# Binder variants against a Snodgrassella colicin D immunity protein domain

The target was a colicin D immunity protein domain-containing protein from Snodgrassella.

Target sequence: MLKDNEEITISGENLIDALSIIEFFLISFKNITRYYYDNVYPDIDRVGYEKEIARFIDNKHLIQELARLRAILSENFNDELGIDDMDDIERAMEKIKYWEKPGD

Starting minibinder sequence: SELERAGRRSSSTQIWKIAYELQKRVAEEELEPEDYEAAAEELLAEAGLSPRRRAYGRVQLRFSIADMKRQAARDRARQ

Predicted structure:
Amino acid sequence: MLKDNEEITISGENLIDALSIIEFFLISFKNITRYYYDNVYPDIDRVGYEKEIARFIDNKHLIQELARLRAILSENFNDELGIDDMDDIERAMEKIKYWEKPGD
Amino acid sequence: SELERAGRRSSSTQIWKIAYELQKRVAEEELEPEDYEAAAEELLAEAGLSPRRRAYGRVQLRFSIADMKRQAARDRARQ
């Protein structure tokens, strides 16, 4: 890891922007789960939950907002490439096991 | 196949920044979906990437573009 990337300074304003994205989705998903599993007595409405999750993801642009969150958090990293043709973040992200197909 | 697998994996922070810049440009300039690829190529050209990283960046942006096109079509259907 480059020395520059051992500690990253981010403005409080940018950090709050990132936290707001996280909080919005975190609380919204919790509320959707609560509505369809905890508040729909006596039967859990699994079908309604599935439809609402998909609708929420699409209507609130979750993928685009996650890309924005990623950009905010990575903005101040030094992206100089090492001898392996990777920057520090790219190297770190190689460890992630992504969902790529059903069964993952 | 190898190119397709690259699109489902992570890329450099340079590509991450370009992907977000594309999102902002699409929204701020109200670009039509037909213009998304051209805008992405402009941003890739401006970034000064190596030919290899530019090629991989194009693949990564293609999946982001497809998502934005799907969302634009869905938004139009709701109006």

All structures and binding changes described here were computed predictions, not measurements.

## Arg8 to Met

Arg8, in the binder's first helix, formed a salt bridge with target Glu100. With Met in its place, the target was predicted to be held about as tightly. Met8 only grazed target Tyr98, suggesting that the bridge contributed little. The starting design remained the parent sequence, the running best on which each mutant was built.

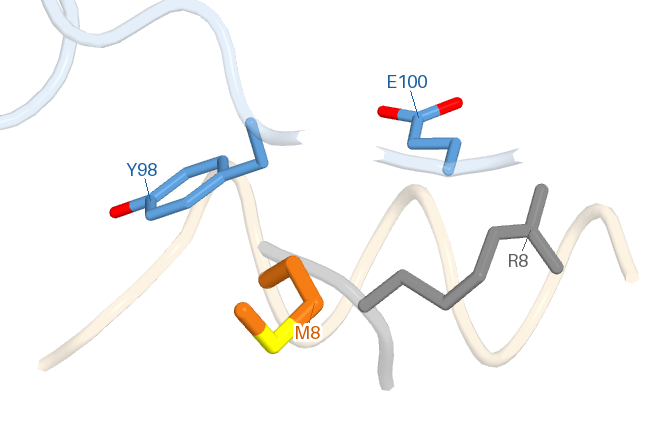
Arg8 to Met, with the old side chain in gray, the new one in orange, and target Tyr98 and Glu100 in blue. The close-ups each come from a single predicted structure, whose polar contacts are dashed; the text follows the consensus of the predictions, so the two can differ.

## Lys17 to Asn, Arg52 to Lys, Arg78 to Leu

Binder Lys17, in helix 2, lay against target Glu75 and hydrogen-bonded to its backbone. In helix 4, Arg52 paired with target Asp85 and Arg78 hydrogen-bonded to target Asn59. Predicted affinity declined from that of the parent sequence, which was kept. The mutant could not be placed reliably, so its contacts offered no explanation.

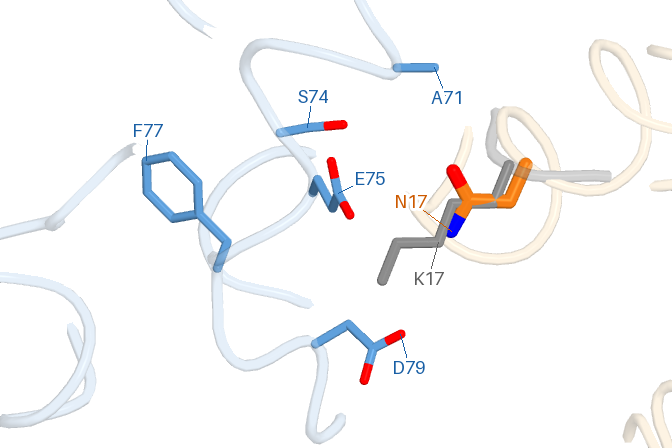
Lys17 to Asn, with target Ser74, Glu75 and Asp79.

## Gln14 to Lys, Asp67 to Glu

Binder Gln14, in helix 2, scarcely reached target Asp79, while Asp67, in helix 4, rested on target Ile63. The swaps greatly boosted predicted affinity, and both entered the parent sequence.

Lys14 lay against target Asp79, forming a salt bridge and a hydrogen bond to its backbone. Glu67 stayed on target Ile63, and binder Asp75 gained a hydrogen bond to target His61. The new charge pair was a plausible cause, although this mutant did not separate the swaps.

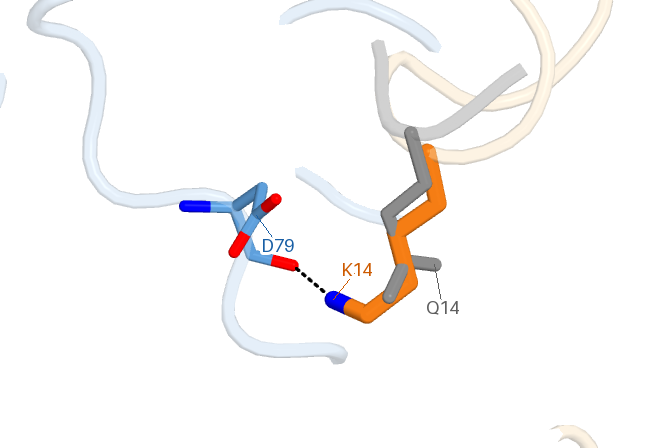
Gln14 to Lys, with target Asp79.

## Lys17 to Asn

In the new parent sequence, binder Lys17 also formed a salt bridge with target Asp79. The predicted advantage went heavily to the parent sequence. No dependable bound arrangement emerged, but the shorter, neutral Asn presumably could not replace a long, positive side chain beside this carboxylate.

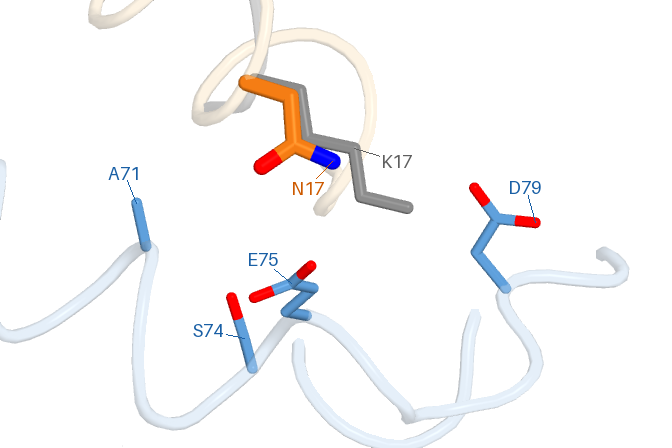
Lys17 to Asn, with target Ala71, Glu75 and Asp79.

## Lys14 to Ala

Binder Lys14 engaged both the charge and the backbone of target Asp79. Trimming it to Ala was predicted to weaken binding, so Lys stayed. Ala14 only brushed target Asp79 and Asp87, and binder Thr13 lost its packing against Asp87. This supported the inference that Lys14 had contributed to the earlier gain.

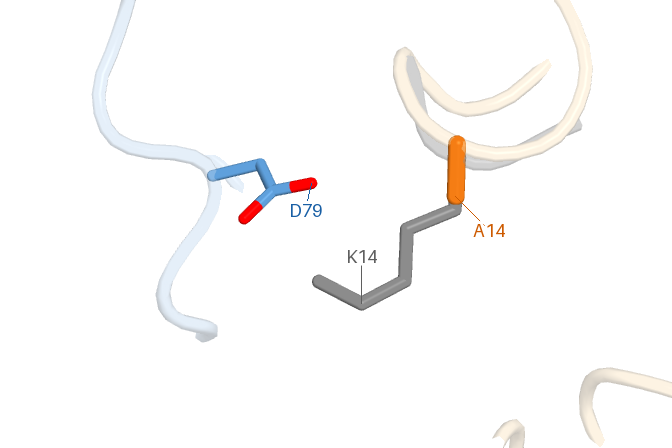
Lys14 to Ala, with target Asp79.

## Gln23 to Tyr, Arg53 to Gln, Arg78 to Glu

Binder Gln23, in helix 2, rested on target Gln64 and hydrogen-bonded to its backbone. In helix 4, Arg53 touched target Leu81 and bridged to Asp85 and Glu90, while Arg78 bonded to target Asn59. Together the swaps produced a loss in modelled binding and were dropped.

Tyr23 lay on target Gln64 and Ala67 without the hydrogen bond, Gln53 kept only target Leu81, and Glu78 hardly met target Asn59. Binder Lys14 and Lys17 also lost their salt bridges to target Asp79, so the cost may have been spread over several polar contacts.

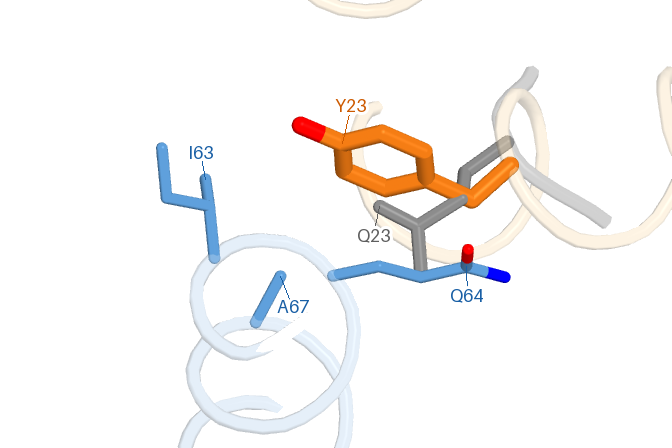
Gln23 to Tyr, with target Ile63, Gln64 and Ala67.

## Arg9 to Thr, Lys14 to Gln, Tyr20 to Asp

Binder loop residue Arg9 skimmed target Tyr98, Lys14 held target Asp79, and Tyr20, in helix 2, lay across target Arg68 and Ala71. The mutant was predicted to hold the target far more weakly and was set aside. Its placement was uncertain, though losing either the lysine's charge or the aromatic surface could have mattered.

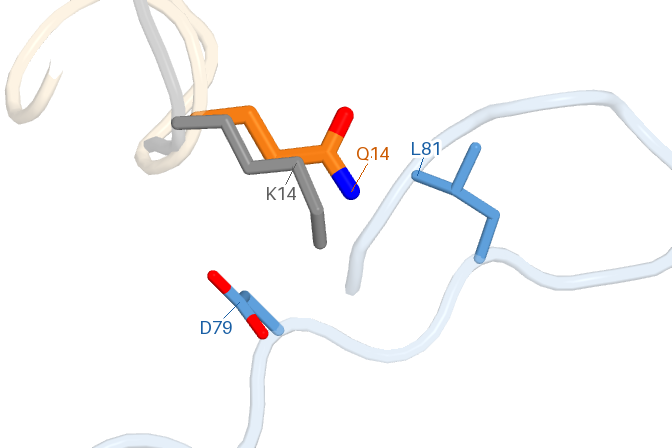
Lys14 to Gln, with target Asp79 and Leu81.

## Arg9 to Ser, Ser10 to Ile, Gln23 to Tyr

Binder loop residues Arg9 and Ser10 lightly touched target Tyr98, with Ser10 also near target Met93. Gln23 bonded to the backbone of target Gln64. Computed affinity fell far below that of the parent sequence, which stood. No trustworthy complex was available to explain the drop. Tyr23 had again appeared in a losing mutant, but never alone.

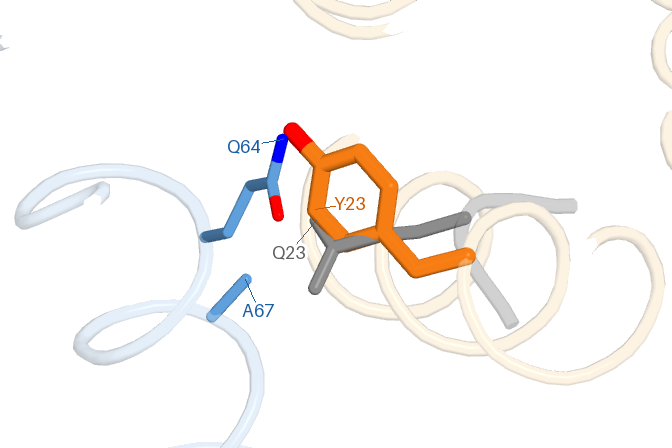
Gln23 to Tyr, with target Gln64 and Ala67.

## Trp16 to Met, Met68 to Tyr, Arg74 to Asn

Binder Trp16, in helix 2, nestled against target Arg70, Ser74, Ile89 and Met93. In helix 4, Met68 grazed target Gln64 and Arg74 formed a salt bridge with target Asp58. The swaps severely compromised predicted affinity and were not kept.

Met16 reached only target Arg70, Tyr68 added no firm contact, and Asn74 lost the bridge. A slender Met probably could not cover the surface that the broad indole had, although the missing charge pair may have shared the blame.

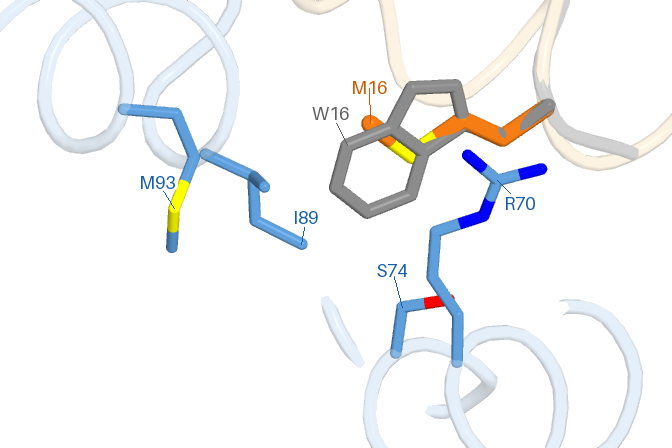
Trp16 to Met, with target Arg70, Ser74, Ile89 and Met93.

## Gln60 to Phe

Binder Gln60, in helix 4, had no lasting contact with the target. In predicted binding, the advantage went to the mutant, which became the parent sequence. Phe60 only brushed target Arg70, so direct contacts did not explain the gain. The ring may have improved packing within the binder.

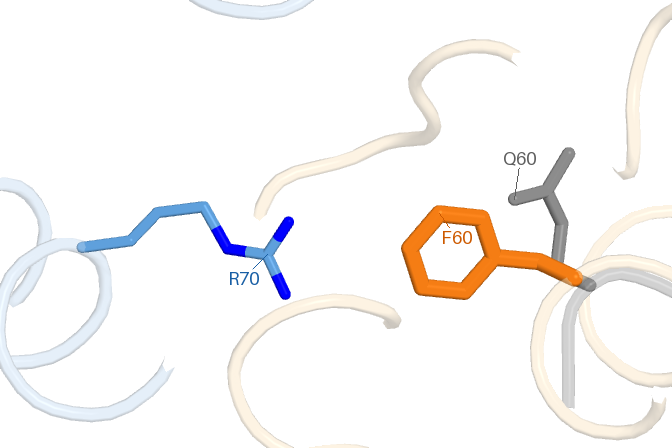
Gln60 to Phe, with target Arg70.

## Tyr20 to Arg, Gln23 to Glu

Binder Tyr20 covered target Arg68 and Ala71, and Gln23, a helical turn away, bonded to target Gln64. The swaps were predicted to weaken binding sharply and were discarded. The bound geometry was unresolved, but an Arg placed beside target Arg68 could have replaced favorable packing with repulsion.

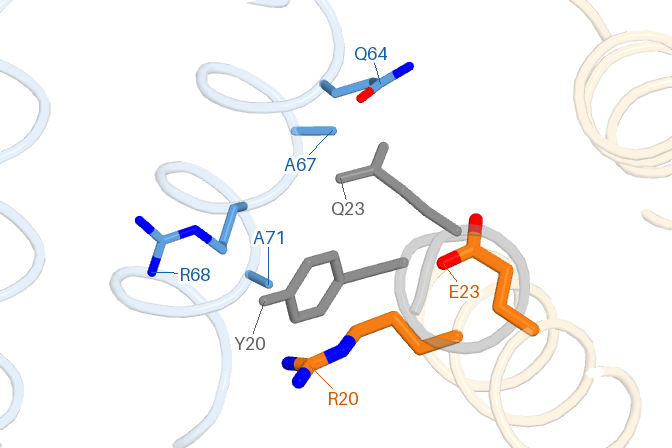
Tyr20 to Arg and Gln23 to Glu, with target Gln64, Ala67, Arg68 and Ala71.

## Arg52 to Val

Binder Arg52 formed a salt bridge with target Asp85. Introduced into the parent sequence, Val produced a loss in predicted binding, so Arg stayed. Val52 made no persistent target contact, probably because it lacked both the reach and the charge for this acidic loop.

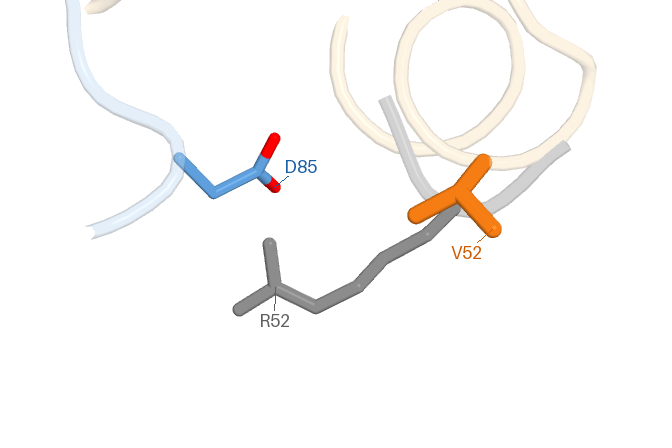
Arg52 to Val, with target Asp85.

## Ala27 to Pro, Arg53 to Gln, Arg78 to Ala

Binder Ala27, in helix 2, had no stable target contact. Arg53 engaged target Leu81, Asp85 and Glu90, and Arg78 bonded to target Asn59. With these swaps the target was expected to be held far more tightly, and all three entered the parent sequence.

Pro27 stayed off the interface, Gln53 retained only target Leu81, and Ala78 scarcely met target Asn59. However, binder Ser50 gained a hydrogen bond to target Asp85, while binder Arg52 packed against that residue and moved its salt bridge to target Glu90. This rearrangement may have helped, but no single swap could be credited, and Gln53 had also appeared in a losing mutant.

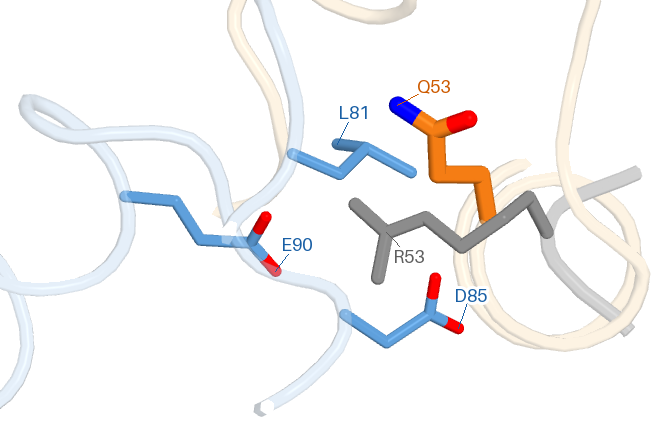
Arg53 to Gln, with target Leu81, Asp85 and Glu90.

## Ser11 to Ile, Trp16 to Lys

Binder loop residue Ser11 skimmed target Glu90, while Trp16 covered target Arg70, Ser74, Ile89 and Met93. Predicted affinity declined steeply, and the parent sequence was retained. The mutant had no reliable docked position. Lys plausibly suited neither the nonpolar surface nor the charge of target Arg70, though Ile11 could also have contributed.

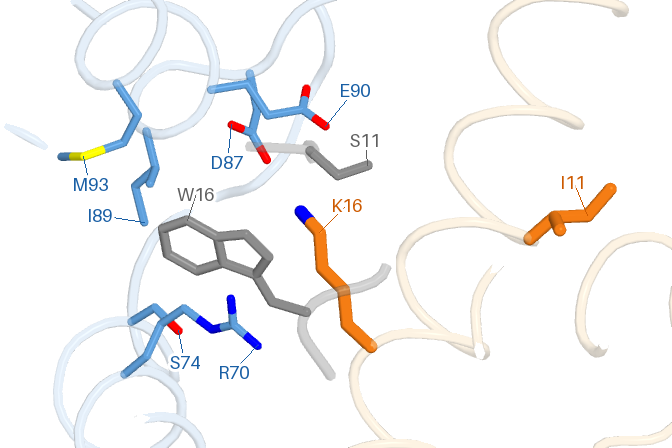
Trp16 to Lys and Ser11 to Ile, with target Arg70, Ile89, Glu90 and Met93.

## Arg5 to Tyr, Thr13 to Phe, Arg74 to Asn

Binder Arg5, in helix 1, grazed target Glu100. Thr13, in helix 2, hydrogen-bonded to target Asp87 through both backbone and side chain and touched target Ile89. Arg74 paired with target Asp58. The swaps greatly compromised modelled affinity and were dropped.

Tyr5 remained peripheral. Phe13 kept the backbone bond but lay against target Ser74, Glu75 and Asp79, and Asn74 touched target Asp58 without a salt bridge. The new packing apparently could not offset the lost hydroxyl and charge.

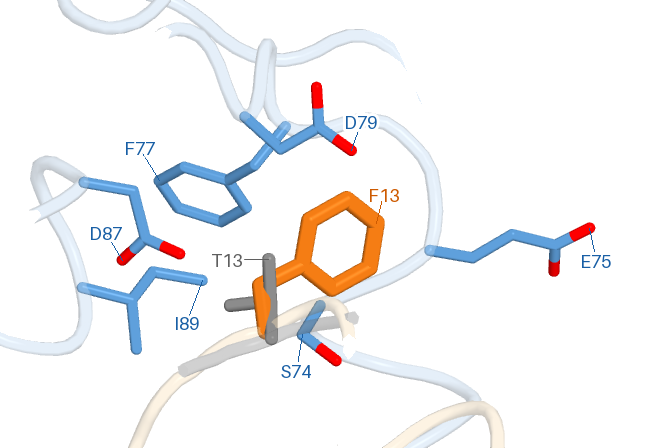
Thr13 to Phe, with target Ser74, Glu75, Asp79, Asp87 and Ile89.

## Gln23 to Met, Arg52 to Lys, Asp75 to Pro

Binder Gln23 bonded to target Gln64, Arg52 spanned target Asp85 and Glu90, and Asp75, in helix 4, bonded to target His61. The parent sequence kept its place by a wide predicted margin.

Met23 rested on target Gln64 and Ala67 without a hydrogen bond, Lys52 hardly reached target Asp85, and Pro75 lost target His61. Lys may have been a poor substitute for the branched guanidinium group, and Pro may have disturbed the helix.

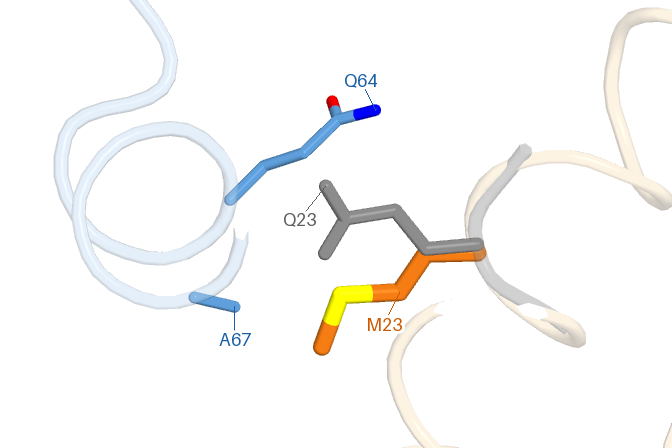
Gln23 to Met, with target Gln64 and Ala67.

## Thr13 to Lys, Gln71 to His

Binder Thr13 sat against target Asp87 and Ile89, while Gln71, in helix 4, hydrogen-bonded to target His61 and the backbone of target Asp58. The swaps were predicted to weaken binding greatly and were not adopted.

Lys13 left its partners for target Ser74, Glu75, Phe77 and Asp79. His71 kept only target His61, and binder Arg74 and Asp75 lost their bonds to target Asp58 and His61, respectively. Disruption at either site could have accounted for the loss.

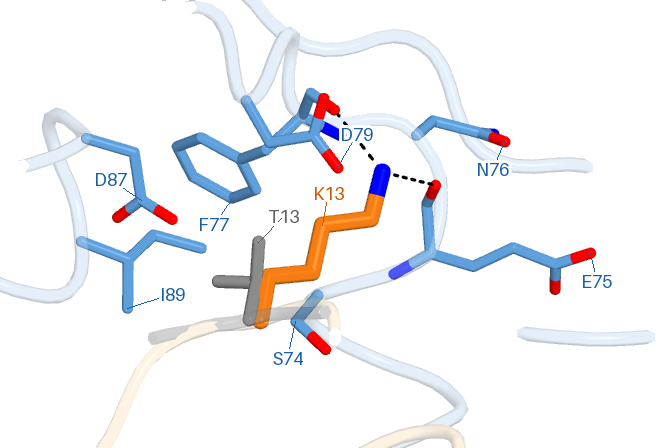
Thr13 to Lys, with target Glu75, Phe77, Asp79, Asp87 and Ile89.

## Ser12 to Ala, Phe60 to Leu

Binder loop residue Ser12 lightly touched target Asp87 and Glu90, and Phe60 brushed target Arg70. The swaps produced a large loss in computed binding, leaving the parent sequence unchanged. No credible complex emerged, and such faint original contacts did not explain the loss. Either residue might have supported the binder's own shape.

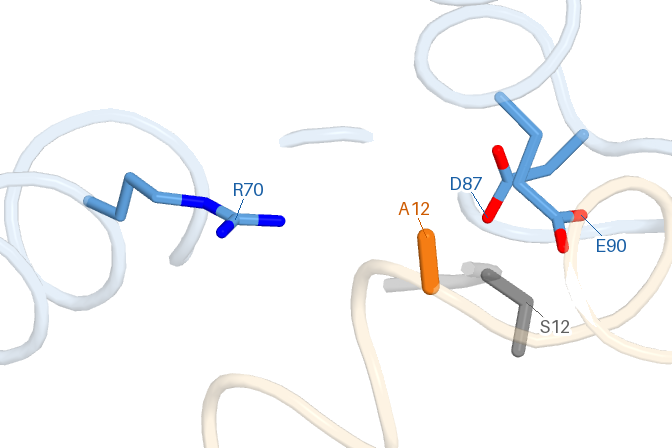
Ser12 to Ala, with target Arg70, Asp87 and Glu90.

## Tyr20 to Arg, Gln23 to Lys, Phe60 to Tyr

Binder Tyr20 lay on target Arg68 and Ala71, Gln23 bonded to target Gln64, and Phe60 grazed target Arg70. This mutant was predicted to hold the target far more weakly and was not kept.

Arg20 retained only target Ala71, Lys23 disengaged, and binder Trp16 lost target Met93, although Tyr60 gained a hydrogen bond to target Arg70. Extra positive charge near target Arg68 may have loosened the binder's second helix from the surface.

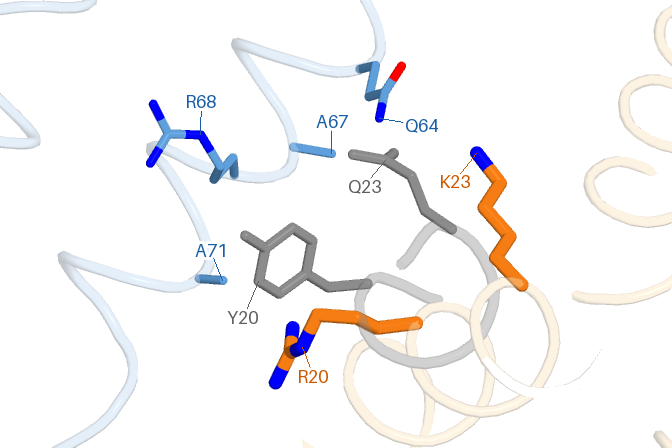
Tyr20 to Arg and Gln23 to Lys, with target Gln64, Ala67, Arg68 and Ala71.

## The final design and what the predictions favored

The best design carried Gln14 to Lys, Ala27 to Pro, Arg53 to Gln, Gln60 to Phe, Asp67 to Glu and Arg78 to Ala. It was predicted to bind far better than the start, with a confidently modelled interface.

Final sequence: SELERAGRRSSSTKIWKIAYELQKRVPEEELEPEDYEAAAEELLAEAGLSPRQRAYGRVFLRFSIAEMKRQAARDRAAQ

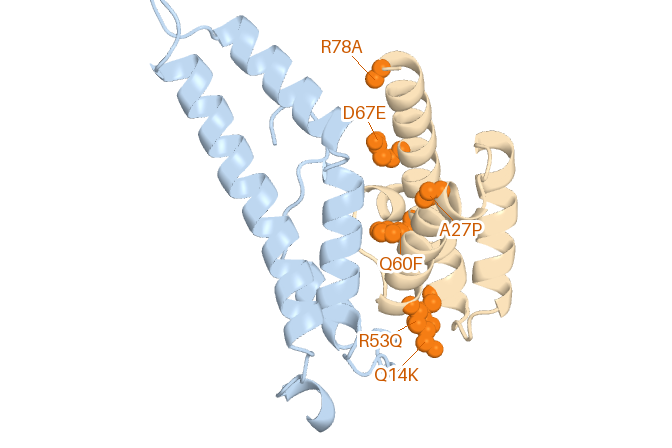
The final complex, with the target in pale blue, the binder in pale orange and side chains that differ from the start as orange spheres.

Along binder helix 2, the predictions favored a small hydroxyl-bearing Thr13 at target Asp87 and Ile89, a broad Trp16 over target Arg70, Ser74, Ile89 and Met93, an aromatic Tyr20 on target Arg68 and Ala71, and a neutral, hydrogen-bonding Gln23 at target Gln64. These preferences rested on combined swaps. Single swaps gave firmer support to long, positive side chains facing the target's acidic residues: Lys14 and Lys17 by target Asp79, and Arg52 by target Asp85 and Glu90.

Further along binder helix 4, the predictions favored Phe60 despite its slight contact, and the best design kept Gln71, Arg74 and Asp75 as polar partners for target Asp58 and His61. The binder's Arg8 was replaceable, as were Arg53 and Arg78 in one combination. Mutants were predicted to fare poorly when they enlarged binder position 13, replaced Trp16, put charge at 20 or 23, or removed it from 14, 17, 52 or 74.